The target was an SHSP domain-containing protein from the TACK group.

Target sequence: MVDQIKLSMDIPGVEKKNLELKVSEKTVIVRASAVIGKRNVHYYRRIDLPVEIDPDSVKARLTAGVLEITARIKPRGFREVTVE

Starting antibody Fv, numbered sequentially along each chain: VH: DVQLQESGPSLVKPSQTLSLTCSVTGDSVEAGGWSWIRKFPGNRLEYMGFVDTDGDINYNPSLKSRISITRDTSKNQYYLDLNSVTTEDTATYYCANADGDYWGQGTLVTVSA VL: DIVLTQSPATLSVTPGNSVSLSCRASQSIEDFLHWYQQKSHESPRLLIKYASERLSGIPSRFSGSGSGTDFTLSINSVETEDFGMYFCQQELYQPLTFGGGTKLEIK

Structure prediction before any mutation:
């Protein structure tokens, strides 16, 4: 069952120590920096999610300049109501 | 070292388009996130909008029909266009990176007949 | 829009004393709050991001605290260079918004 979202972005040259990921239930903000040649490069991305996620489930992997983020989507549940 | 510098007219007539340029050195306009902020008389700050790394645009809804933020990566510049200005658009305009740690010096634009 | 209410509007202090500046949000913004300083004839300067993270180069006398709706910027032993305007800004909800500012002035 797919109860996850997966996001990716290219951030070439970034090391993990220069990567900041802030998340909420509906928002992901990525800040990162690198030096490429003699240029400073500052990445900024704000992603407003179409569904709510569980922020505690967020996992991030940075491989070869590609940042991959996964998070669980909060379930949309019905509640059973007891009739007295 | 990252530096931002606003340029453009200091006086604009009502109903015209206000056009400003932010020149960036020490960082790449293509890669970063870039914003425009203005400060009204009386010290009120307004976040006008930004463009993020992927080129996605985010405008303040109060300005949505009037504002345009664009980039020119070959000149390493980004721009503000604000259409149909009124005297209420008189403010000091700042360009800044989206992170908020680099700002231009600000340019006062007066809208007056 | 998220309204950020800063208080007091003006705070008079003798150098050497400590102060606290308040920012209150109209709804929870978690810790997505930033503090800026703006001195006369200067551009805003980011001091604190995400409520409590002091930027490199900012004196340790500045500290931030709070989450949800109530936030505080504290300045221990105010120095003459600290006088000016202080703004909070939230980043959680669009549009991004600033508080109305607190003017810190010499008593």

Every structure and verdict on binding here was computed, and none was tested by experiment.

## Candidate 1

We begin with heavy-chain D99Q and light-chain L92D, which together were far inferior by the score. In the parent, our best design so far, D99 in CDR-H3 formed a salt bridge with target R31, while the backbone of L92 in CDR-L3 hydrogen-bonded to target R46. The candidate could not be placed reliably, so neither replacement could be singled out.

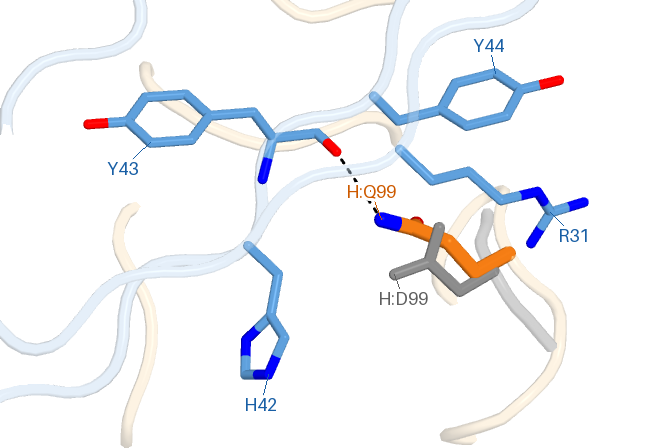
Heavy-chain D99Q near target R31, H42, Y43 and Y44, with the old side chain gray, the new one orange and the target blue. Throughout, dashed lines are the polar contacts of just the one model drawn; the text follows the consensus of the predictions, so the two can differ.

## Candidate 2

With light-chain F32W, predicted affinity increased. The phenylalanine in CDR-L1 had rested against target K22, S24 and I29. Tryptophan kept those partners and reached V23 and T27, so its broader ring probably covered this surface better, although some packing was lost elsewhere. This became the parent.

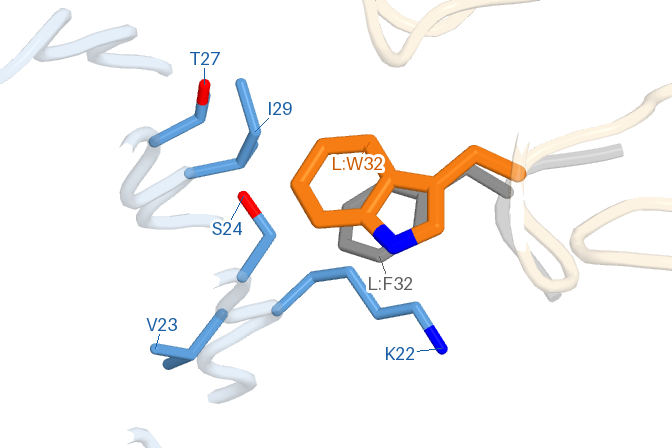
Light-chain F32W beside target K22, V23, S24, T27 and I29.

## Candidate 3

Next came light-chain D31E and Y50V, and predicted affinity decreased sharply. D31 had paired with target K22, while Y50 in CDR-L2 lay against target K22 and R31 and hydrogen-bonded to the arginine. Glutamate preserves the charge, whereas valine gives up both ring and hydroxyl. That made Y50V the likelier cause, but there was no dependable model to check.

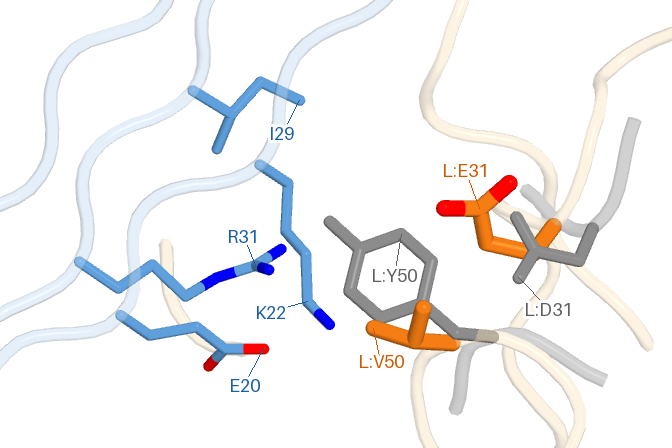
Light-chain Y50V and D31E with target E20, K22, I29 and R31.

## Candidate 4

Light-chain E53Y with L92D was much inferior by the score. E53 had no lasting target contact, and L92 bonded to target R46 through its backbone. For the second time, a candidate carrying L92D found no convincing pose, which cast suspicion on that aspartate, though the contacts offered no explanation.

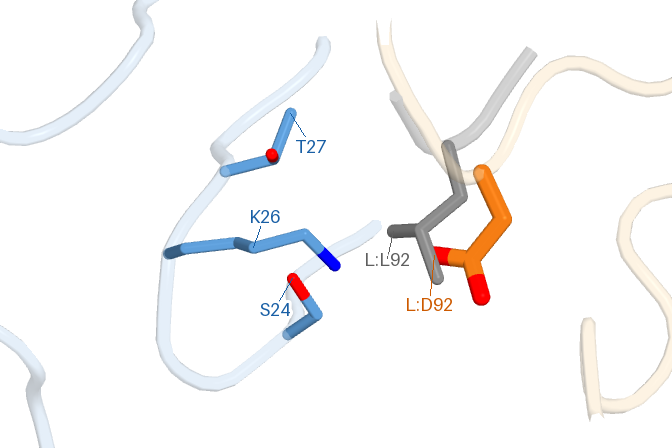
Light-chain L92D near target S24, K26 and T27.

## Candidate 5

Heavy-chain D99F, on its own, decreased predicted affinity. The ring packed against target R31, H42 and Y44, but the salt bridge to R31 disappeared, as did a backbone hydrogen bond between heavy-chain G32 and target H42. Here, the extra packing apparently did not cover those losses.

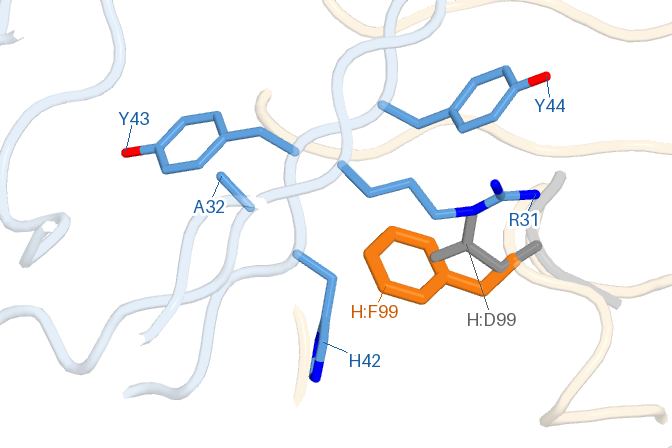
Heavy-chain D99F among target R31, A32, H42, Y43 and Y44.

## Candidate 6

Combining heavy-chain F50Y with light-chain Y50K brought a steep decrease in predicted affinity. Heavy-chain F50 had packed against target Y44 and R46, where an added hydroxyl might not fit. The lysine, meanwhile, put a positive charge where tyrosine had met target K22 and R31, both positive themselves. With no trustworthy pose, these remained conjectures.

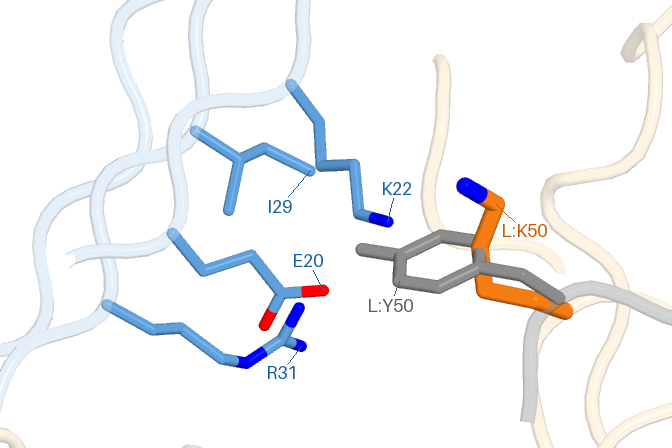
Light-chain Y50K with target E20, K22, I29 and R31.

## Candidate 7

Heavy-chain T53P plus light-chain L96S proved far inferior by the score. T53 in CDR-H2 had hydrogen-bonded to the backbone of target Y44, partly through its own backbone, while L96 only grazed target R46. Proline has neither an amide hydrogen nor a hydroxyl, so it may have broken that pairing. No reliable complex emerged.

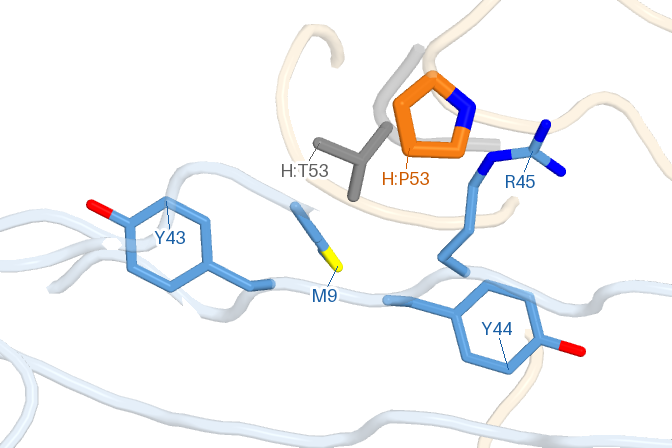
Heavy-chain T53P near target M9, Y43, Y44 and R45.

## Candidate 8

Heavy-chain D54E and D99F, together with light-chain L96Y, left predicted affinity about unchanged. Y96 packed against target R46 and hydrogen-bonded to Y44. F99 exchanged the salt bridge with target R31 for a backbone hydrogen bond, and heavy-chain V2 and G26 engaged target N40.

On the other side, E54 lost the aspartate's salt bridge to target R45, and heavy-chain D27 and G32 lost contacts with target H42. Gains and losses seemed to cancel, and the parent stayed.

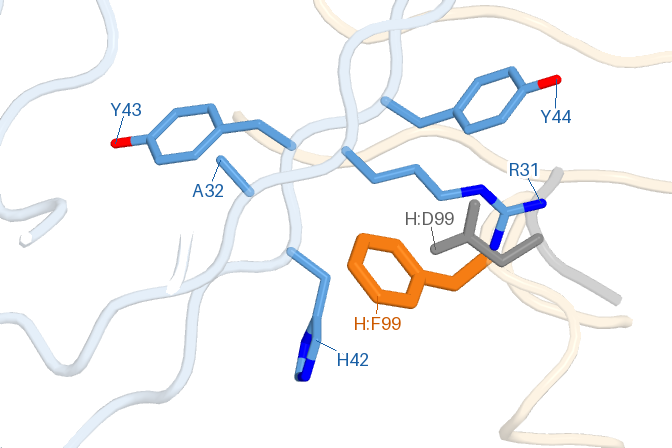
Heavy-chain D99F with target R31, A32, H42, Y43 and Y44.

## Candidate 9

Predicted affinity decreased greatly with light-chain E30N and Y50L. Position 30 only brushed the target with either side chain. Leucine at 50 still touched target K22, but the packing and hydrogen bond with R31 were gone. That loss was the more plausible cause, although heavy-chain contacts with target H42 and Y43 slipped too.

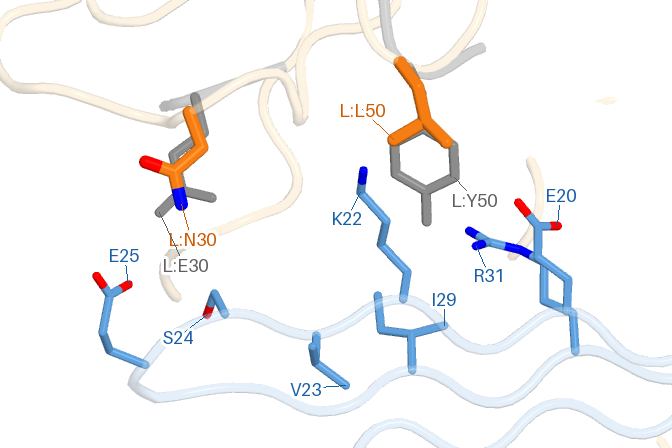
Light-chain Y50L and E30N with target E20, K22, V23, S24, E25, I29 and R31.

## Candidate 10

The pair heavy-chain D52N and light-chain D31A was markedly inferior by the score. Each removed a salt bridge, to target R45 and K22 respectively. N52 still packed against R45 and bonded to the target's R46 backbone, while the alanine made no stable contact. Light-chain E53 took over pairing with K22, apparently without making up the difference.

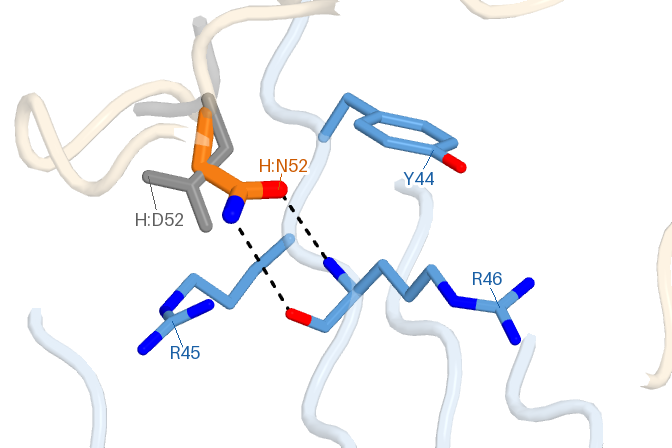
Heavy-chain D52N beside target Y44, R45 and R46.

## Candidate 11

Heavy-chain A31L and D99F with light-chain L96Y increased predicted affinity. Alanine in CDR-H1 had touched target Y43, and leucine extended that hydrophobic contact to V41. F99 bonded through its backbone to target R31 and packed against R31, A32, H42, Y43 and Y44. Y96 again engaged target Y44 and R46, and the contacts with N40 reappeared.

Compare candidate 8: this design added L31 and retained heavy-chain D54, and either could have tipped the balance. All three replacements passed into the new parent.

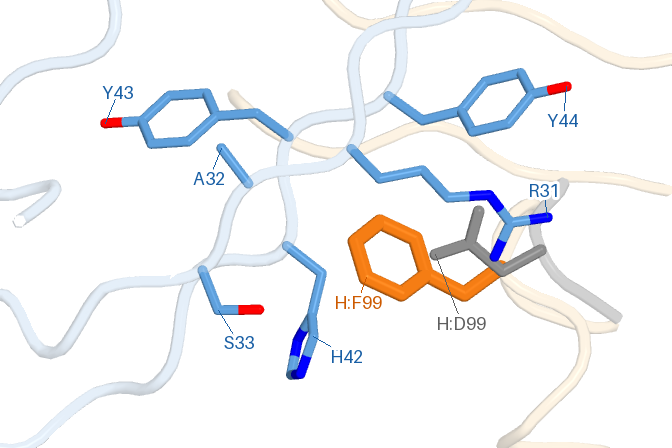
Heavy-chain D99F among target R31, A32, S33, H42, Y43 and Y44.

## Candidate 12

Heavy-chain D27L and T53V, joined by light-chain Y50F, decreased predicted affinity substantially. Each removed a polar group and a hydrogen bond, to target H42, the Y44 backbone and R31 respectively. V53 did keep the backbone-to-backbone bond with Y44. New contacts with target R39 and R46 did not compensate, suggesting that some of those polar groups mattered.

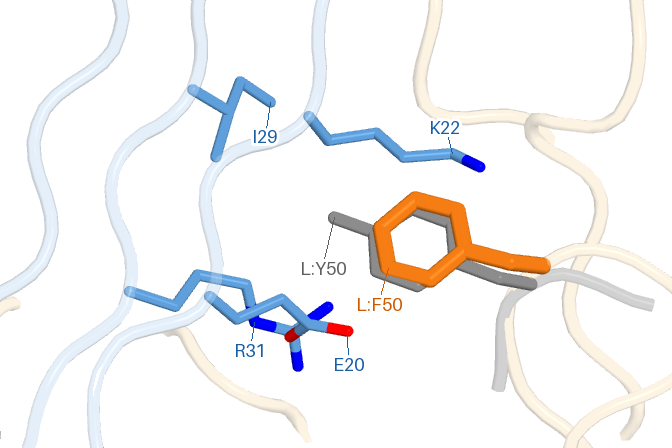
Light-chain Y50F with target E20, K22, I29 and R31.

## Candidate 13

The single replacement heavy-chain F99N was far inferior by the score. Where phenylalanine had spanned target R31, A32 and H42 through Y44, asparagine touched only Y44 and lost the backbone bond to R31. A small neutral amide seemingly supplied neither a ring's packing nor the original aspartate's charge.

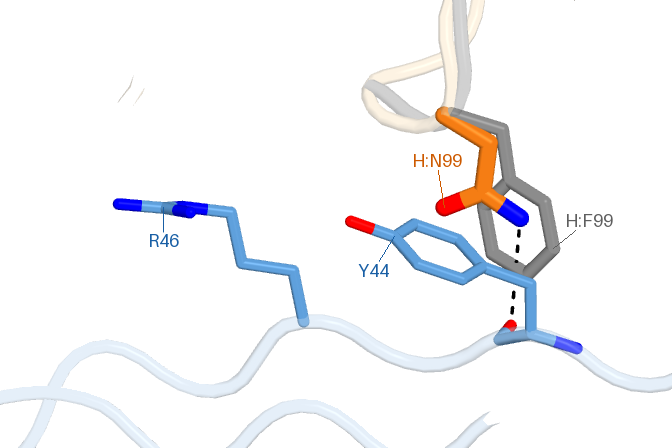
Heavy-chain F99N with target Y44 and R46, the old binder laid onto the new pose.

## Candidate 14

When heavy-chain G33E accompanied light-chain Y50L, predicted affinity decreased heavily. G33 had sat just within reach of target H42 and Y44, perhaps leaving no room for glutamate. Leucine again removed the tyrosine that bonded to target R31. The pose was too uncertain to separate these effects.

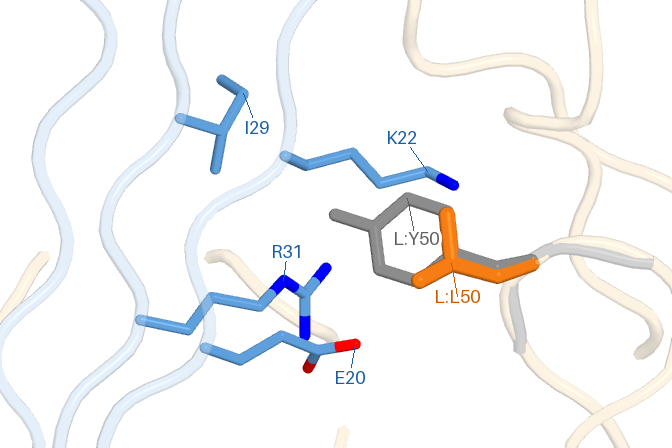
Light-chain Y50L with target E20, K22, I29 and R31, the variant laid onto the earlier design's pose.

## Candidate 15

Heavy-chain L31P, D52N and T53V made a design greatly inferior by the score. These positions had held target V41, Y43, Y44, R45 and M9 between them. Afterwards none kept a steady contact, and backbone bonds to target N40 vanished too. Proline may have distorted CDR-H1, but its effect was not isolated.

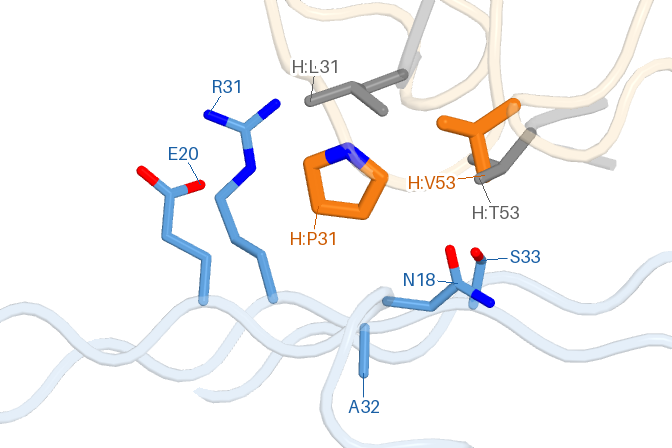
Heavy-chain T53V and L31P with target N18, E20, R31, A32 and S33, the old binder laid onto the new pose.

## Candidate 16

With heavy-chain F99H and light-chain W32F, predicted affinity increased. Histidine kept most of the ring packing and the backbone bond to target R31, and added a hydrogen bond to the target's Y43 backbone. The restored F32 gave up only target T27. Elsewhere, heavy-chain Y102 met target H42, and light-chain E30 bonded to target S24.

Since tryptophan had helped earlier, histidine was the tempting explanation, but the two changes were never separated. Both were kept.

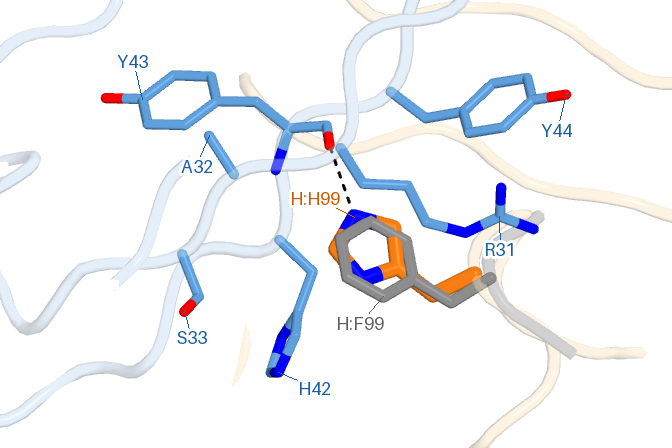
Heavy-chain F99H among target R31, A32, S33, H42, Y43 and Y44.

## What the predictions favored

Candidate 16 was the best overall, far superior to the start by the score and with a confidently modelled interface. It differed from the start by heavy-chain A31L and D99H and light-chain L96Y.

Final sequence: VH: DVQLQESGPSLVKPSQTLSLTCSVTGDSVELGGWSWIRKFPGNRLEYMGFVDTDGDINYNPSLKSRISITRDTSKNQYYLDLNSVTTEDTATYYCANAHGDYWGQGTLVTVSA VL: DIVLTQSPATLSVTPGNSVSLSCRASQSIEDFLHWYQQKSHESPRLLIKYASERLSGIPSRFSGSGSGTDFTLSINSVETEDFGMYFCQQELYQPYTFGGGTKLEIK

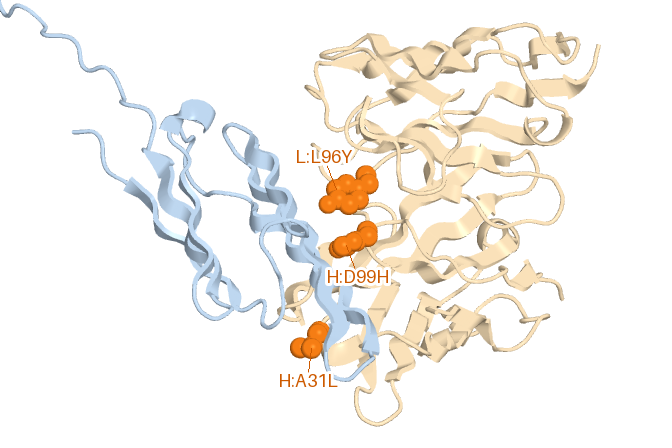
The final complex, with the target pale blue, the binder pale orange and side chains that differ from the start as orange spheres.

So what did this target want? The predictions favored a binder that followed its N40 to R46 strand, with backbone hydrogen bonds from heavy-chain G26, S28, G33 and T53. Around these, they favored hydrophobic leucine at heavy-chain 31, phenylalanine at heavy-chain 50 and tyrosine at light-chain 96. Heavy-chain 99 suited a ring, best of all histidine in the final setting, although phenylalanine had needed accompanying replacements.

On the neighbouring strands, the preferred designs had an aromatic at light-chain 32 over target S24 and I29, and tyrosine at light-chain 50 against target R31. Acidic residues met the target's positive charges: heavy-chain D54 at R45, light-chain D31 at K22 and light-chain E91 at R31.

The predictions argued against asparagine at heavy-chain 99. More tentatively, because these came only in combinations, they argued against replacing light-chain Y50, introducing light-chain L92D, neutralizing heavy-chain D52, crowding heavy-chain G33, or putting proline at heavy-chain 31 or 53.